Client: The target is a DUF4160 domain-containing protein from a Chloroflexota bacterium.

Target sequence: MPVVLRTRGYVFRFRAIDRSEPPHVHVNGNGGSAKVWLRPVRVAQQRGYSGRRIEEIRRIVQAHSADFEAAWFSFFAR

Starting nanobody sequence: QVQLVETGGGLVQPGGSLRLSCTASGFTSDVFFMTWYRQAPGKQRELVAVINIETDMTNYTDSVRGRFTISRDNTKNMVYLQMNSLKPEDTAVYYCNVLPSSSWGQGTQVTVSS

Predicted starting complex, target first:
Amino acid sequence: MPVVLRTRGYVFRFRAIDRSEPPHVHVNGNGGSAKVWLRPVRVAQQRGYSGRRIEEIRRIVQAHSADFEAAWFSFFAR
Amino acid sequence: QVQLVETGGGLVQPGGSLRLSCTASGFTSDVFFMTWYRQAPGKQRELVAVINIETDMTNYTDSVRGRFTISRDNTKNMVYLQMNSLKPEDTAVYYCNVLPSSSWGQGTQVTVSS
């Protein structure tokens, strides 16, 4: 499963089984996990994160959304 | 950790072509994509192209689609950007990188001017 970013104790990755879903990234690390949509950037699901960490994650994904989206389409290739 | 060296930039007339090269060293098994970015004076660095290193599938920003081609040499950890039909708007410093991202190299200047 490709990793697209490691920062601040988080790992951001795609899962191969998500090919039919809209673009998103999975986040793990710092005691929690999350799913974050890319179009637009929005936290879909999370477990184990405080509100402060969720806002941090959202801001990181927003700053990288173009890169993550381009990588998503190159990974799931149409 | 990953070290990146860009070459191949230069001055070219509108409509011309250039081929950029990137040598990447220090790869780990967790690099999945190689990328090109560009940064024009006074602007933020923007993604240009990406290639999936497992499948060679590619994607491009809309402004270069059909004119630029990203490719790589599987045996040498090199990535290329073939730039055709160059426009003044393509003038920028071009950088390669990987995903997950690494430290930036010095980049290579591309100038499109008559």

Consultant: None of these binders has been made or assayed, so every structure and outcome here is a computed prediction.

Client: Numbering sequentially along each chain, what does N52L in the binder's CDR2 loop do?

Consultant: It ranks lower than the starting design, which remains the running best. Leucine puts a hydrophobic side chain where a polar amide was. Neither design settles into a reliable position on the target, so contacts cannot explain the drop.

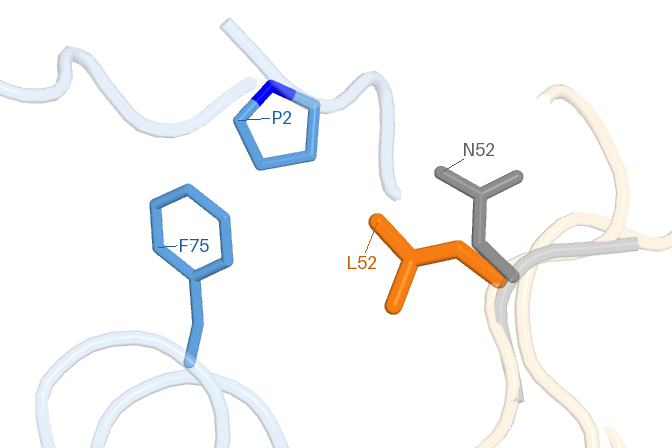
N52L near target P2 and F75, with the old binder laid onto the new pose, the old side chain in gray, the new one in orange and target residues in blue. Each close-up shows one of several predicted models, with close polar atoms joined by dashes; the text counts only contacts that most of the models share.

Client: What about T55Y/L99F, in CDR2 and CDR3?

Consultant: This variant also ranks lower. Both replacements add aromatic bulk, but the binder's placement stays uncertain, and there is no telling what either ring would meet.

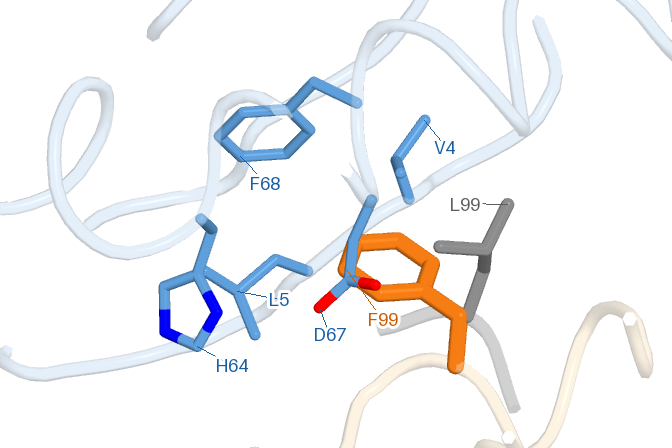
L99F near target V4, L5, H64, D67 and F68, with the old binder laid onto the new pose.

Client: And L99F alone?

Consultant: By itself it ranks lower too, so leucine is preferred to phenylalanine at binder position 99 in this background. Without a dependable pose the reason is unclear, and the separate effect of T55Y remains unknown.

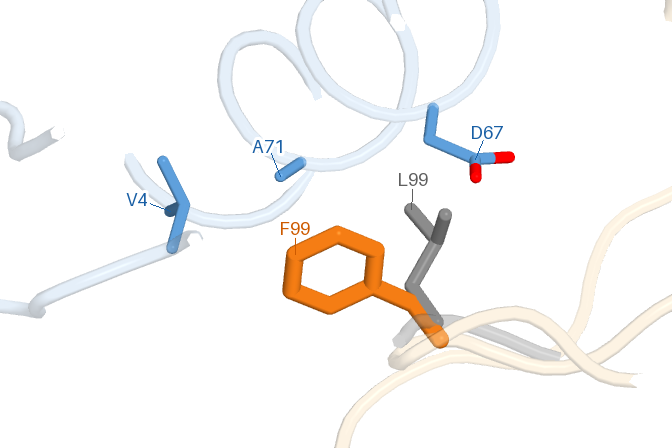
L99F beside target V4, D67 and A71, with the old binder overlaid on the new pose.

Client: How does F33Y/L99N fare?

Consultant: It ranks lower than the start. The CDR1 ring gains a hydroxyl and the CDR3 leucine becomes an amide, making both sites more polar. Losing hydrophobic character might matter, but the docking is unresolved and the two effects cannot be separated.

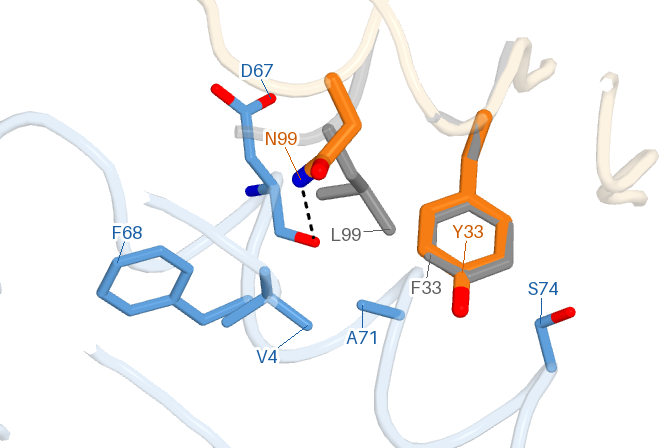
F33Y/L99N near target V4, D67, F68, A71 and S74, with the old binder laid onto the new pose.

Client: What happens with D30I/F33M, both in CDR1?

Consultant: The pair ranks lower, leaving the start as the running best. One replacement removes a negative charge, and the other trades a rigid ring for a flexible chain. Again there are no trustworthy contacts to interpret.

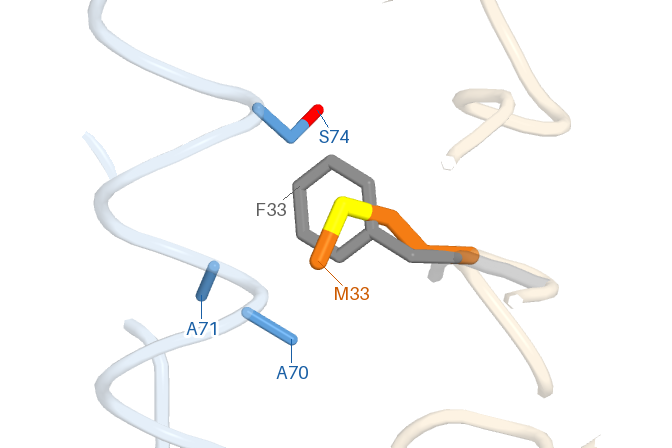
F33M near target A70, A71 and S74, with the old binder overlaid on the new pose.

Client: What does M57G do in CDR2?

Consultant: It ranks far higher and becomes the running best. The binder now has a well-defined predicted pose, in which G57 only grazes target S74 and A77, around the end of a helix. So little contact is unlikely to account for the gain. More plausibly, methionine was in the way, or glycine lets the backbone take a shape that fits the target.

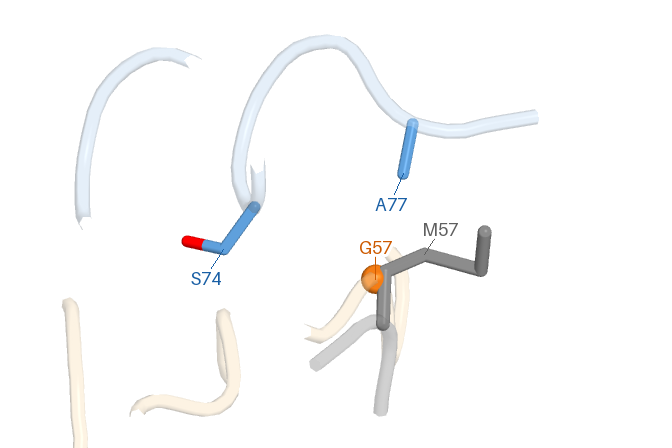
M57G beside target S74 and A77.

Client: With G57 carried forward, how does I53V/P100G compare?

Consultant: This variant ranks far higher again, and both replacements join the running best. In CDR2, neither I53 nor V53 makes a lasting contact with the target. In CDR3, P100 rests against target V3 and L5, whereas G100 only brushes V4 and L5. Meanwhile, the binder's neighbouring L99 gains packing against target V4.

Removing the rigid proline may let the loop seat that leucine on the target's hydrophobic strand. That is an inference, and a contribution from I53V cannot be excluded.

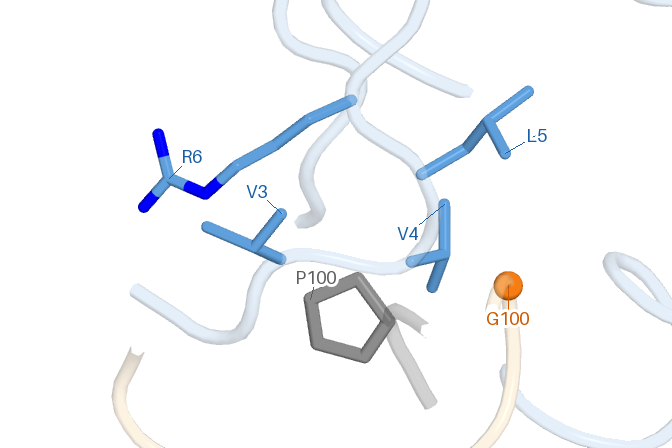
P100G beside target V3, V4, L5 and R6.

Client: What comes of F32M/F33I on that design?

Consultant: It ranks far lower, and the pose is no longer reliable. In the running best, binder F32 lies against target P2 and V3, while binder F33 contacts target P2, V4, F14, A71 and F75. F33 thus spans the target's N-terminal segment and its helix. Methionine and isoleucine are still hydrophobic, which suggests that this patch needs the broad, flat shape of at least one of these CDR1 rings.

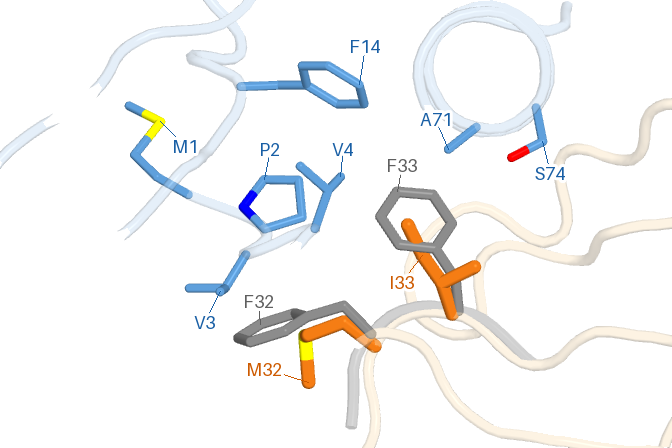
F32M/F33I laid onto the earlier design's pose, near target M1, P2, V3, V4, F14, A71 and S74.

Client: And N59S/L99I?

Consultant: That pair ranks lower and is not kept. In CDR2, S59 meets the same target helix residues as N59, namely A70, F73 and S74. Binder I99 keeps the contact with target V4 and adds D67, F68 and A71, so touching more residues does not guarantee a better design. The shorter serine or the beta-branched isoleucine may fit less well, but the contacts do not explain the loss.

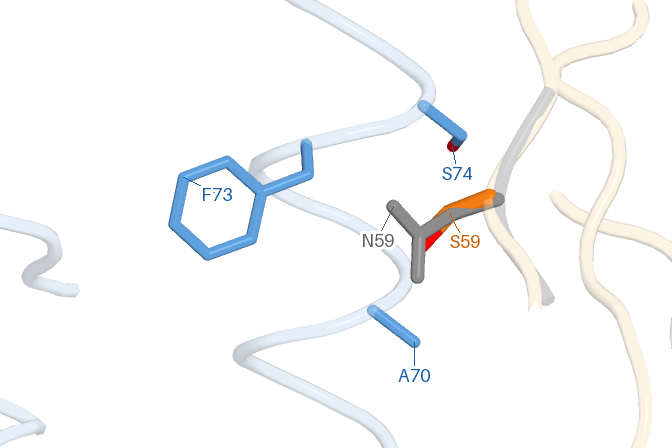
N59S against target A70, F73 and S74.

Client: What if the pairing is E54M/N59S?

Consultant: It too ranks lower than the running best. Binder E54 in CDR2 has no stable partner on the target, whereas M54 reaches target P2 and F75. Binder N52 also gains contact with target S74, and S59 retains the helix partners of N59. Since both serine variants fall behind despite added contacts, N59S is a reasonable suspect, though it never appears alone.

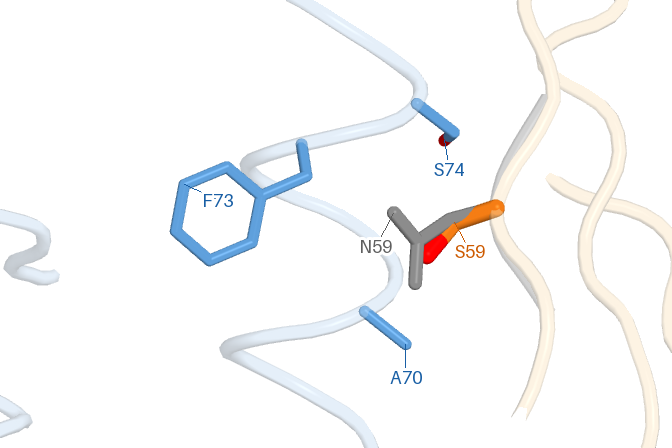
N59S, from the E54M/N59S variant, beside target A70, F73 and S74.

Client: How about G100Q in CDR3?

Consultant: Glutamine ranks lower, so G100 stays. Glycine skims target V4 and L5, and glutamine extends that only to a similarly faint contact with V3. A long polar side chain seems to gain little beside these hydrophobic residues, and it may cost the loop some useful backbone freedom.

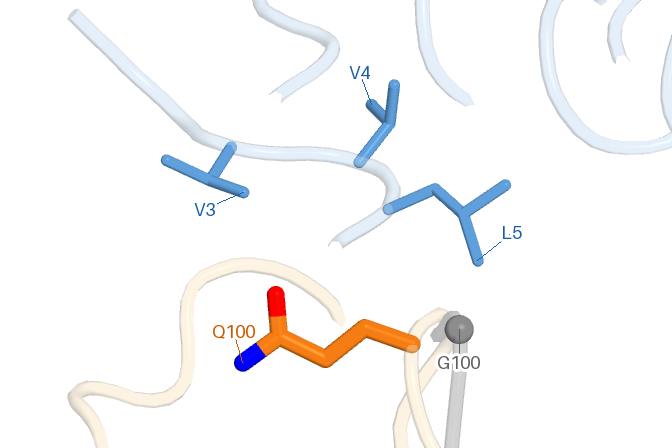
G100Q near target V3, V4 and L5.

Client: Where does N59Q/L99H land?

Consultant: It ranks far lower, with no dependable placement on the target. Glutamine lengthens the amide side chain that sat against target A70, F73 and S74, and histidine puts a polar ring where leucine met target V4. Either could upset the fit, and this variant cannot show which.

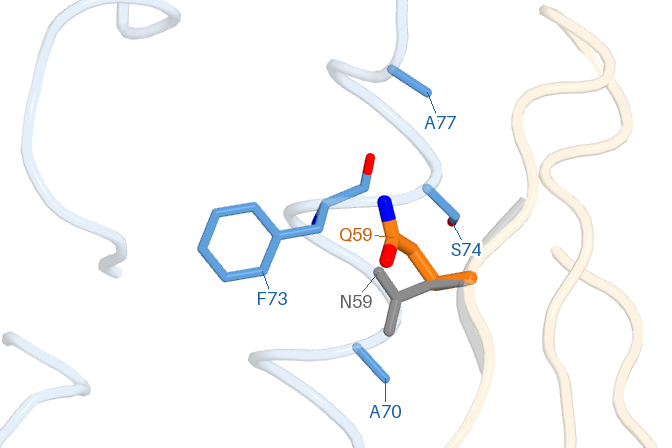
N59Q laid onto the earlier design's pose, near target A70, F73, S74 and A77.

Client: What is the effect of S29Q/F32Y in CDR1?

Consultant: It ranks about the same, and the running best is unchanged. Binder S29 hardly reaches target R6, while Q29 lies against it and forms a hydrogen bond. Binder Y32 covers target P2 and V3 as F32 does. Tyrosine therefore looks tolerated and the new hydrogen bond brings no evident gain, although opposing effects could be cancelling.

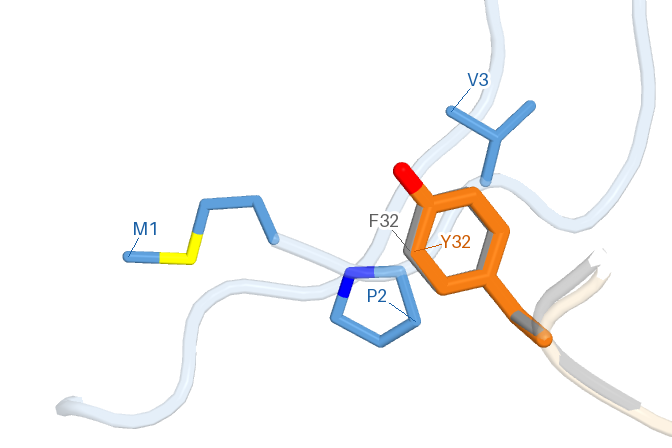
F32Y beside target M1, P2 and V3.

Client: And F32N/G57A?

Consultant: This variant ranks far lower. Binder N32 still contacts target P2, but exchanges the ring's packing on V3 for a hydrogen bond to its backbone. Binder A57, like glycine, only grazes target S74 and A77. Elsewhere, binder D30 gains a salt bridge to target R6, while binder N52 and N59 lose their contacts with target F75 and F73, respectively.

The new polar bonds apparently do not make up for the lost packing. The cause could be the missing ring, the added methyl group at position 57, or both.

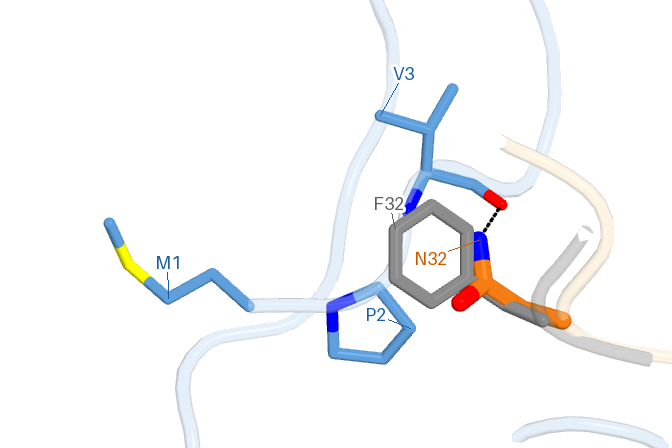
F32N beside target M1, P2 and V3.

Client: What does S29D/N52A do?

Consultant: It ranks higher and becomes the running best. Where binder S29 made only a glancing contact, D29 sits against target R6 and forms a salt bridge with it. Binder A52 keeps the contact N52 had with target F75 and adds S74, and binder T55 now meets F75 too. Pairing opposite charges may help, as may a smaller side chain that lets CDR2 settle against the helix, but neither replacement can take the credit alone.

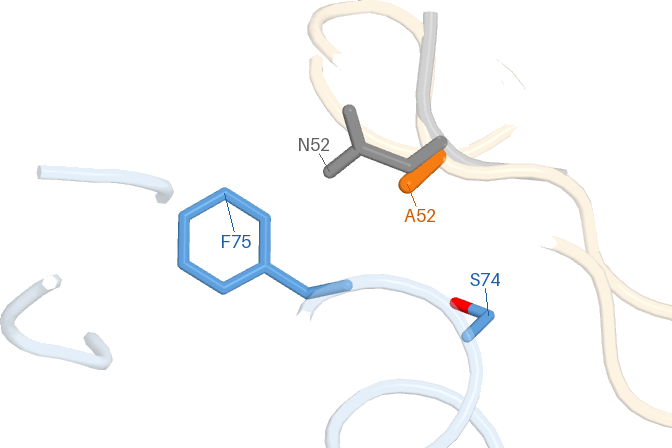
N52A against target S74 and F75.

Client: From there, what about A52K?

Consultant: Lysine ranks far lower, and the pose becomes uncertain. Alanine fits against target S74 and F75, where a long, charged side chain probably lacks room. The earlier drop with N52L is consistent with a size limit, though that comparison had no reliable structure behind it.

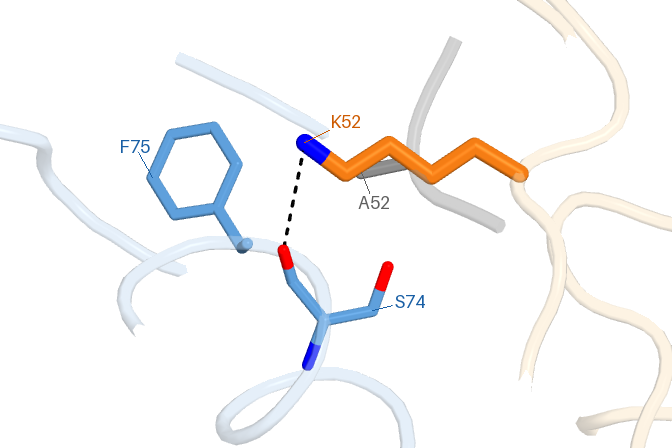
A52K near target S74 and F75.

Client: Which design is best overall?

Consultant: The one carrying S29D/N52A/I53V/M57G/P100G. It ranks far higher than the start, and its interface is predicted with confidence.

Its sequence is: QVQLVETGGGLVQPGGSLRLSCTASGFTDDVFFMTWYRQAPGKQRELVAVIAVETDGTNYTDSVRGRFTISRDNTKNMVYLQMNSLKPEDTAVYYCNVLGSSSWGQGTQVTVSS

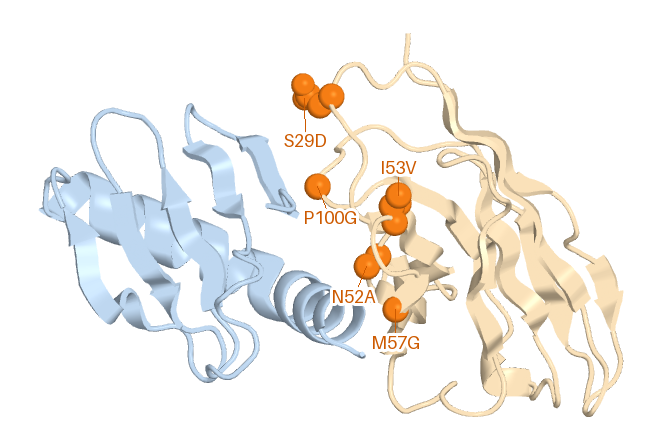
The whole final complex, with the target in pale blue, the binder in pale orange and the side chains that differ from the start as orange spheres.

Client: So what does this target want from a binder?

Consultant: The predictions favor hydrophobic cover across the target's N-terminal segment and the helix running from D67 to F75. Binder F33 bridges the two, F32 covers target P2 and V3, and L99 lies against target V4 and D67. Aromatic rings are favored at binder positions 32 and 33, with tyrosine apparently acceptable at 32. Every variant that replaces L99 ranks lower, though only L99F is seen alone.

Along the helix, binder V50 meets target A70, A71 and S74, and binder N59 meets A70, F73 and S74. Binder A52 and T55 share target F75. The framework contributes too, with Y37 and L47 both against target D67 and Y37 hydrogen bonding to it. On the strand, target R6 pairs with an aspartate at binder position 29.

Around these contacts, the predictions favor small residues: glycine at binder position 57 most clearly, then glycine at 100 and alanine at 52. They argue against long side chains at those sites, against giving up the CDR1 rings and, less certainly, against resizing N59. Extra contacts or hydrogen bonds alone are no assurance of stronger predicted binding.